Side-chain swaps in a minibinder against a four-helix bundle

The target is a four-helix bundle protein from a Gemmatimonadota bacterium.

Target sequence: MGVQSYRDLTVWNTAVQLTLEVYRITESFPQSERFGLTSQLRRAAVSVASNIAEGHARSTRGEYRHLLSIARGSAIEVEVQLFLAEQIGYVQSSTLVKARGHCTSVSRMITSLKRAL

Starting binder sequence: DDYLDKIMDDLDKESFKFLIKLYKGAYKQLKKNPKYRPLYKALKKVLKYYKDDDDDDDDFKKAKKALKESFKLYVKLRKEYGIKLNFNLFYQ

Here is the predicted structure of the unmutated complex.
Amino acid sequence: MGVQSYRDLTVWNTAVQLTLEVYRITESFPQSERFGLTSQLRRAAVSVASNIAEGHARSTRGEYRHLLSIARGSAIEVEVQLFLAEQIGYVQSSTLVKARGHCTSVSRMITSLKRAL
Amino acid sequence: DDYLDKIMDDLDKESFKFLIKLYKGAYKQLKKNPKYRPLYKALKKVLKYYKDDDDDDDDFKKAKKALKESFKLYVKLRKEYGIKLNFNLFYQ
Repeated sequence: MGVQSYRDLTVWNTAVQLTLEVYRITESFPQSERFGLTSQLRRAAVSVASNIAEGHARSTRGEYRHLLSIARGSAIEVEVQLFLAEQIGYVQSSTLVKARGHCTSVSRMITSLKRAL
Repeated sequence: DDYLDKIMDDLDKESFKFLIKLYKGAYKQLKKNPKYRPLYKALKKVLKYYKDDDDDDDDFKKAKKALKESFKLYVKLRKEYGIKLNFNLFYQ
């Protein structure tokens, strides 16, 4: 139905890697964050990959562009909340290097993809 | 601190609109508790400068600056008072 190639997208695979890093990072967060930063980060990270895949499956360029914008917004939310977690003291900057790299790569690739639509 | 500047610099109007919808849910939570009044005022300032149909670049710059200040204040309040906000309301 239009989903057969999203698994081939570098941006989708990078979003999956971001999600894996977020789950790993948030495992060390205190239990008091279960419904706070832990839940919010994991949901935002999953939203990046899911909106890329859903956008790719849509029948119009406008719908694809819209869902890519949501995915980019979710990637930025991950960046903001990882920054907050670091500032609060739950995680050090060195632990965030891979996740931050994935956020940057996803945002750049989404921007490029939207321009090509 | 420098990383937050990077985030704000990379933020375009579409992504900013997304973040504002996310923080409108938090805004309602803040209204009910006087302990959170400084953050409520900061987020109210963001909403004052940026409305859904506003394409003024000066207002966008002011709104981004206000949002950056809101995040810094949120960190301070988390450290001092243990404030926790639910930002997930707009993903539902």

Every structure and outcome described here is a computed prediction, and none is confirmed by experiment.

The first design applies Y3->R + F71->Y to the starting binder, the initial baseline. Y3, in helix 1, hydrogen-bonds to target E79 and lies against R100, while F71, in helix 4, rests on target V80. According to the prediction, the pair makes the binder much worse at holding the target. Y71 extends to target L84, but R3 brings its positive charge near R100, and both position 3 and binder K6 lose their bonds to E79. These changes may be costly here, though neither swap is tested alone.

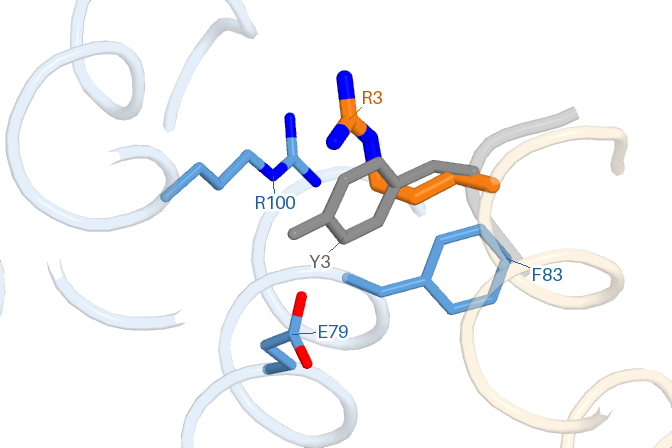
Y3->R beside target E79, F83 and R100, with the old side chain gray, the new one orange and target residues blue. Each close-up shows one of several predicted models, with close polar atoms joined by dashes; the text counts only contacts that most of the models share.

The next design, F18->H + F71->Y, alters a helix 2 ring lying on target G73 and the helix 4 ring on target V80. It is predicted to enhance affinity and becomes the baseline. H18 stays on G73 and adds a hydrogen bond to target E77, Y71 covers V80 and L84, and binder N88 gains a hydrogen bond to target R43. Histidine plausibly suits a spot where a glycine leaves room for a ring and a nearby carboxylate accepts a bond, but the swaps share the credit.

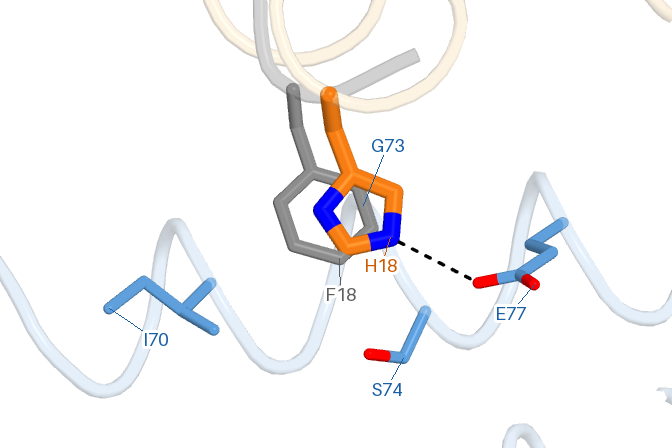
F18->H with target I70, G73, S74 and E77.

D12->Y replaces an aspartate, in the loop after helix 1, that forms a salt bridge with target R72. Introducing it sharply lowers predicted affinity, and the binder can no longer be placed reliably. The likely cause is the lost charge pair, perhaps compounded by a bulky ring in the loop.

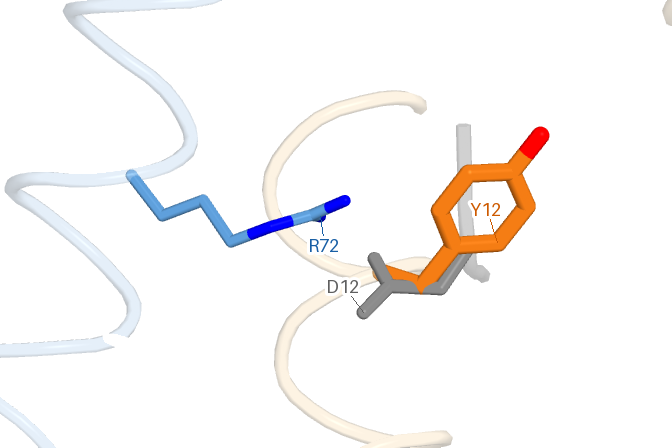
D12->Y near target R72, with the variant laid onto the earlier design's pose.

Binder I7, in helix 1, sits against target E79 and V80. If we introduce I7->W, we see much looser binding in the model. The tryptophan touches target I76 and hydrogen-bonds to E79 but leaves V80. Binder K6, L19 and N88 also lose their contacts with E79, E77 and R43, respectively. The large ring probably shifts the binder, costing more than its new bond returns.

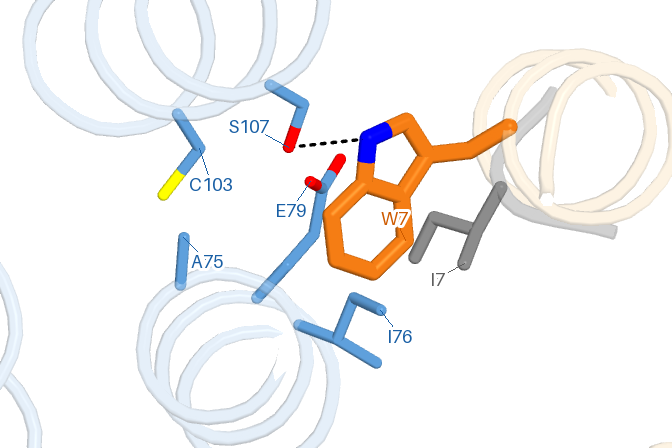
I7->W with target A75, I76, E79, C103 and S107, the old binder laid onto the new pose.

Early in helix 2, binder E14 hydrogen-bonds to target S69 and forms a salt bridge with K114. Following E14->N, the modelled complex is about equally stable, and the baseline stands. The shorter, neutral asparagine holds no lasting contact. The glutamate's bonds apparently add little, as often happens when water competes for polar groups.

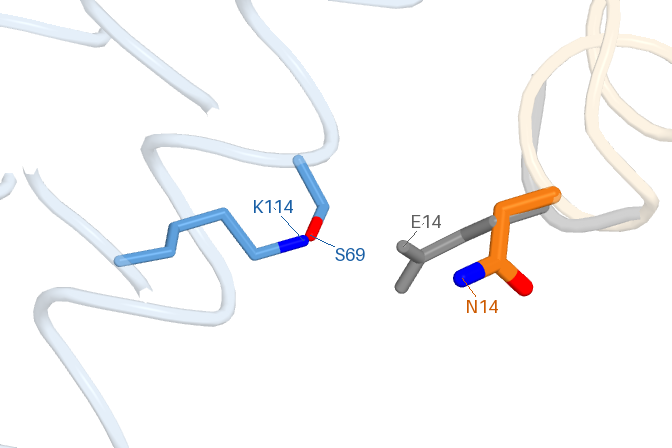
E14->N with target S69 and K114.

S15->F replaces the neighboring serine, which hydrogen-bonds to target R72. The prediction makes this binder far worse at holding the target. Phenylalanine presses against target S69, R72 and I76 but cannot make the hydrogen bond. Its bulk may crowd a place where the two proteins approach closely.

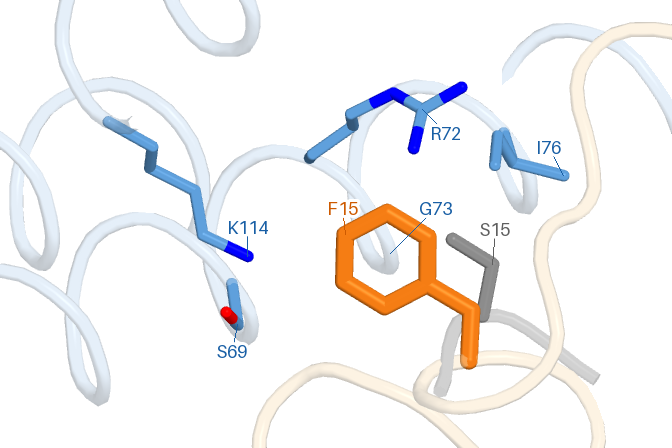
S15->F with target S69, R72, G73, I76 and K114.

Y3->F + L4->K changes the start of helix 1, where Y3 bonds to target E79 and touches F83 and R100, and L4 leans on F83. The pair is classed as strongly affinity-reducing in the prediction, and no dependable arrangement of the complex emerges. Placing a charged lysine against an aromatic ring is a plausible liability, but its effect cannot be separated from removing the tyrosine hydroxyl.

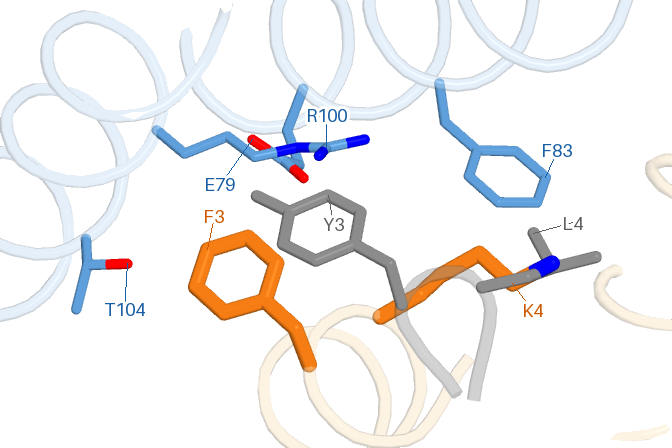
Y3->F + L4->K with target E79, F83, R100 and T104.

In the loop after helix 4, binder K84 hydrogen-bonds to target S32 and lies against S32 and E33. Introducing K84->R keeps predicted affinity about the same, and the swap is not retained. Arginine preserves the bond to S32 and adds a salt bridge with E33. Either long, positive side chain seems to serve here.

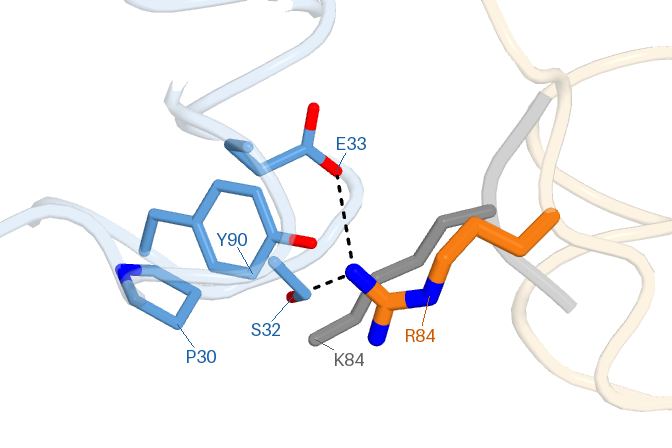
K84->R with target P30, S32, E33 and Y90.

E14->S + K79->Y alters the binder's partner for target S69 and K114, along with a helix 4 lysine that bonds to the backbone of target Q87 and touches I88. With both introduced, we expect looser binding. S14 only grazes S69, and Y79 finds no stable partner. Since E14->N is tolerated, suspicion falls on position 79, although serine need not behave like asparagine.

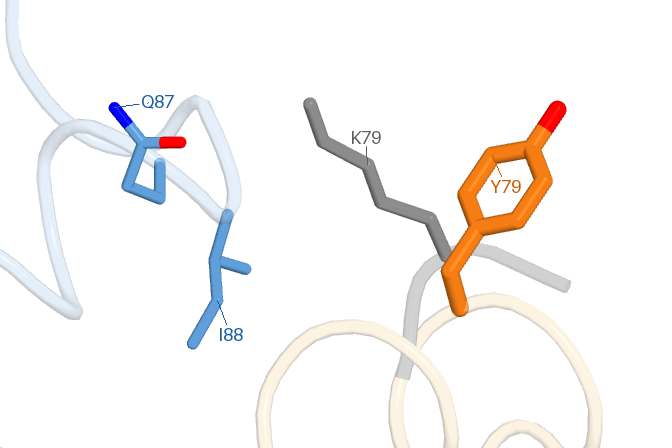
K79->Y with target Q87 and I88.

D12->E + S15->A modifies binder residues that engage target R72, through a salt bridge and a hydrogen bond respectively. Following these swaps, the complex is predicted to be less stable. E12 keeps the salt bridge, but A15 merely brushes R72 and I76, and binder E14 loses its bridge to K114. Preserving charge is evidently not enough; the longer acid or the missing hydroxyl may disturb the local fit.

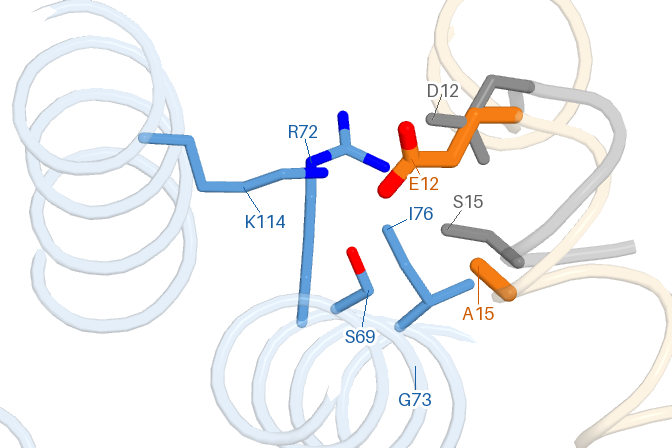
D12->E + S15->A with target S69, R72, G73, I76 and K114.

D12->Y + Y71->I replaces the binder's acid at target R72 and its ring over target V80 and L84. According to the prediction, the binder becomes far worse at holding the target, and its position is uncertain. D12->Y does as much by itself, so this design says little about isoleucine at 71.

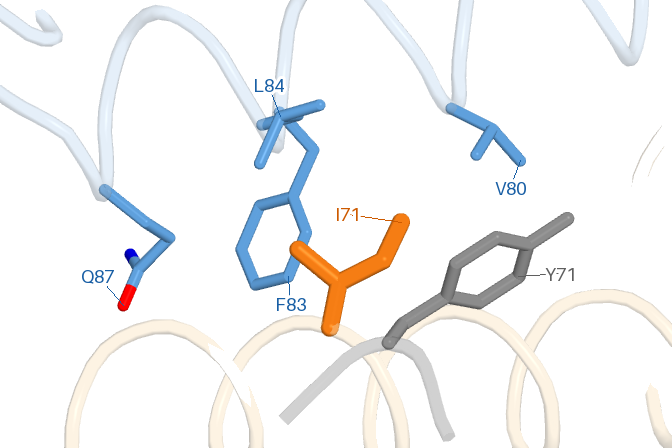
Y71->I with target V80, F83, L84 and Q87.

S15->E + H18->R changes the helix 2 serine bonded to target R72 and the histidine that lies on G73 and bonds to E77. The computed effect is strongly affinity-reducing. E15 forms a salt bridge with R72, but binder D12 loses its own, and E14 parts from target S69 and K114. R18 moves to target I70, while binder L89 gains contact with Q40 and E77. The longer side chains appear to rearrange the interface, exchanging one salt bridge for another and giving up the histidine's fit.

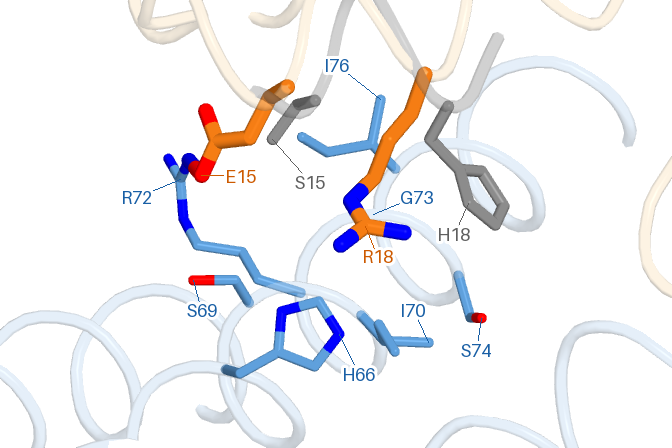
S15->E + H18->R with target H66, S69, I70, R72, G73, S74 and I76.

I7->T + S15->N replaces the binder's isoleucine on target E79 and V80 and its serine at target R72. Introducing the pair greatly lowers predicted affinity and leaves no trustworthy placement. Threonine offers less nonpolar surface than isoleucine, and asparagine needs more room than serine; either could be responsible.

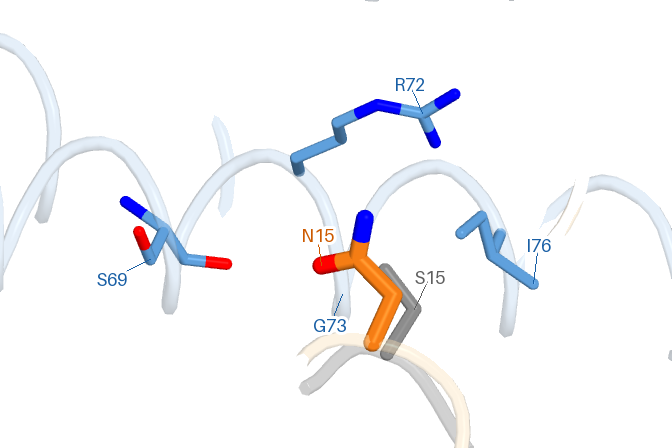
S15->N with target S69, R72, G73 and I76.

Further along helix 2, binder L22 rests against target E77. If we introduce L22->N, the model shows tighter binding, and this design becomes the baseline. N22 makes no persistent target contact, and binder N88 loses its bond to R43, so the contacts do not explain the gain. One possibility is that withdrawing a nonpolar group leaves the E77 carboxylate better solvated.

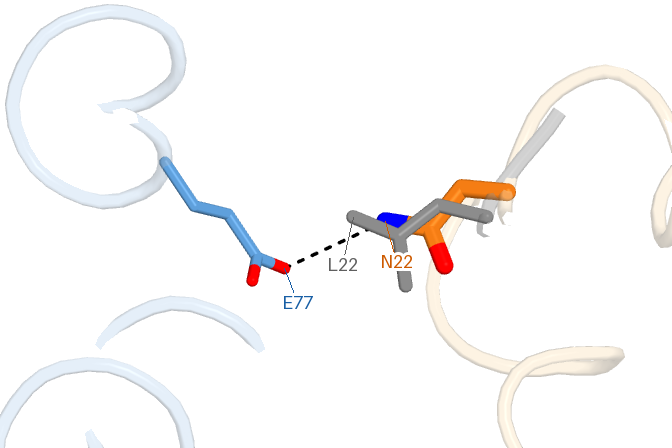
L22->N with target E77.

Y3->R + K6->E alters helix 1 residues that both bond to target E79, with Y3 also touching R100 and K6 hydrogen-bonding to T104. Following the swaps, the predicted complex is about as stable as before, and the baseline is kept. E6 makes no lasting contact, but R3 takes over the salt bridge to E79 and lies on F83, still close to the like charge of R100. Binder N88 gains a bond to target Q40. The gains and losses may simply balance.

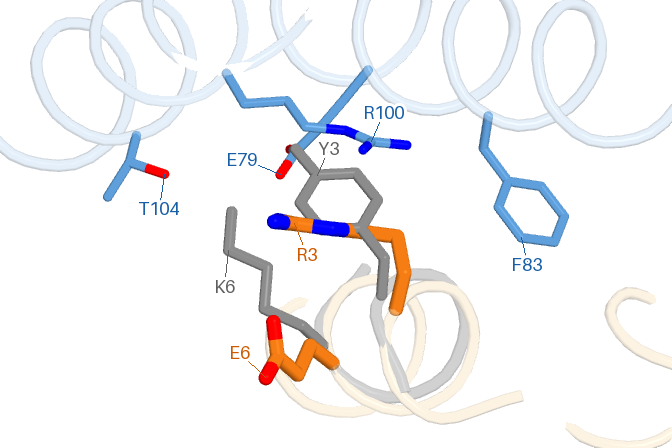
Y3->R + K6->E with target E79, F83, R100 and T104.

V75->M lengthens a helix 4 side chain that sits against target Q87. By the prediction, it makes the binder much worse at holding the target. Methionine reaches L84 as well as Q87, and binder Y3 and E14 add packing against target F83 and S69. These added contacts do not account for the drop, though a long, flexible side chain may fit less well than compact valine.

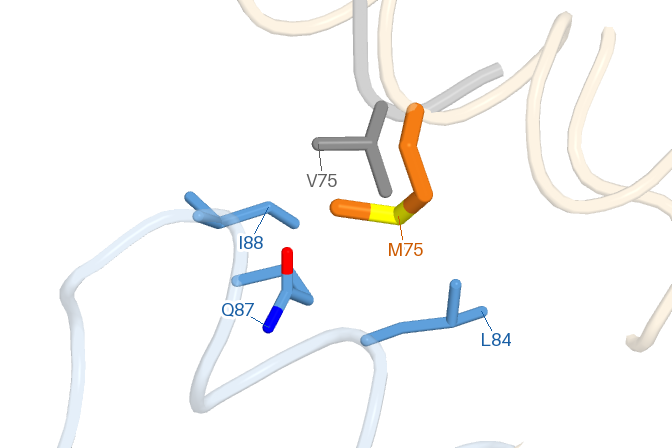
V75->M with target L84, Q87 and I88.

Y3->R + L11->V changes the binder's tyrosine at target E79 and R100 and a loop leucine lying on target I76. The combination is predicted to enhance affinity and becomes the baseline. R3 lies against F83 and R100 despite the like charge, and V11 scarcely reaches I76. Binder H18 gains packing on target E77, and F90 on Q81, while K6 loses its bonds to E79 and T104, and K79 its bond to Q87. The smaller valine may let the binder settle differently, but neither swap is isolated. Y3->R has now accompanied a loss, a tie and a gain, so its surroundings seem to matter.

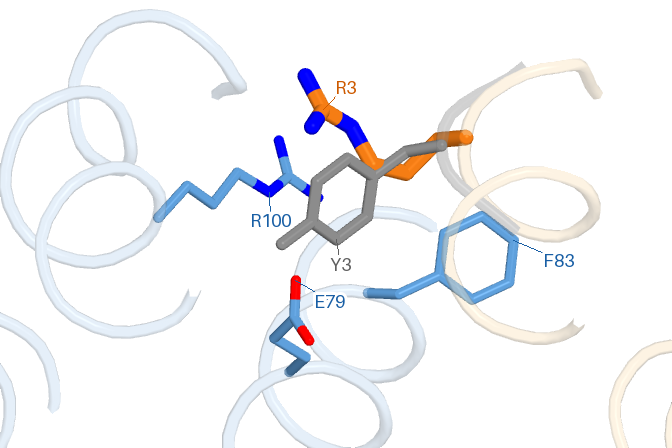
Y3->R with target E79, F83 and R100.

L19->I + N86->D alters a helix 2 leucine on target I76 and E77 and a loop asparagine with no regular target partner. Introducing both sharply lowers modelled affinity. I19 keeps the leucine's partners, D86 just brushes target Q40, and binder V11 and E14 gain packing on I76 and S69. Binder H18, however, shifts toward target I70, losing S74 and its bond to E77. Isoleucine's branch near the backbone may displace the histidine, though the added charge at 86 could also contribute.

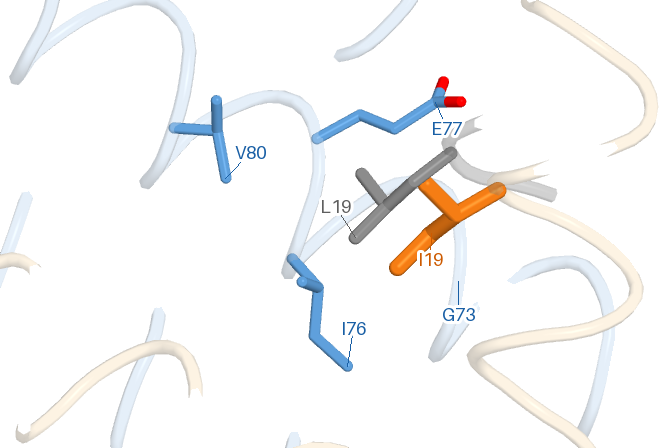
L19->I with target G73, I76, E77 and V80.

S15->L + Y91->Q replaces the binder's serine, now only in light contact with target R72, G73 and I76, and a tail tyrosine lying on target R43. With these swaps we expect looser binding. L15 presses on R72 and I76, while Q91 leaves R43 and only skims E77. Binder K79 regains its bond to Q87, but H18 loses target S74 and Y71 loses L84. Crowding at 15 and the loss of a ring against arginine are both plausible causes.

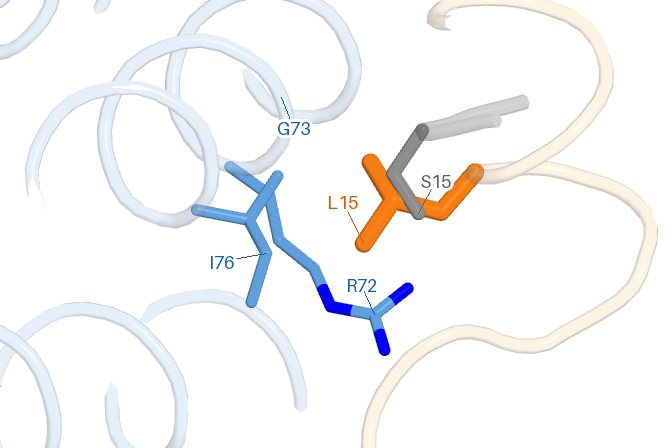
S15->L with target R72, G73 and I76.

The best design overall carries Y3->R + L11->V + F18->H + L22->N + F71->Y. It is predicted to bind far better than the starting binder, and its interface is modelled with confidence.

Final binder sequence: DDRLDKIMDDVDKESFKHLIKNYKGAYKQLKKNPKYRPLYKALKKVLKYYKDDDDDDDDFKKAKKALKESYKLYVKLRKEYGIKLNFNLFYQ

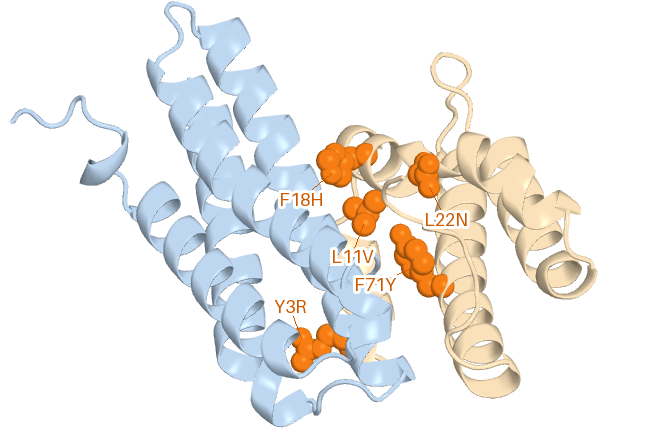
The final complex, with the target pale blue, the binder pale orange and side chains that differ from the start as orange spheres.

The predictions favor a binder that covers the target's nonpolar I76, V80, F83 and L84 with closely fitting side chains: leucine at 4 and 19, isoleucine at 7, and aromatic rings at 71, 74 and 90. Polar partners surround this patch, with binder D12 paired to target R72, H18 lying over G73 and bonding to E77, and R78 bridging to E33. Binder Y91 lies on target R43. Among these positions, single swaps support only I7 and D12; the rest depend on paired swaps or modelled contacts.

Asparagine is favored over leucine at binder position 22, and compact valine over methionine at 75. Every design that replaces S15 fares worse, suggesting that a small polar residue suits it. Positions 14 and 84 tolerate conservative swaps, while R3 and V11 are supported as a pair. The predictions chiefly warn against adding bulk at 7, 15 or 75, putting a ring in place of the acid at 12, and combining swaps that draw H18 away from target E77.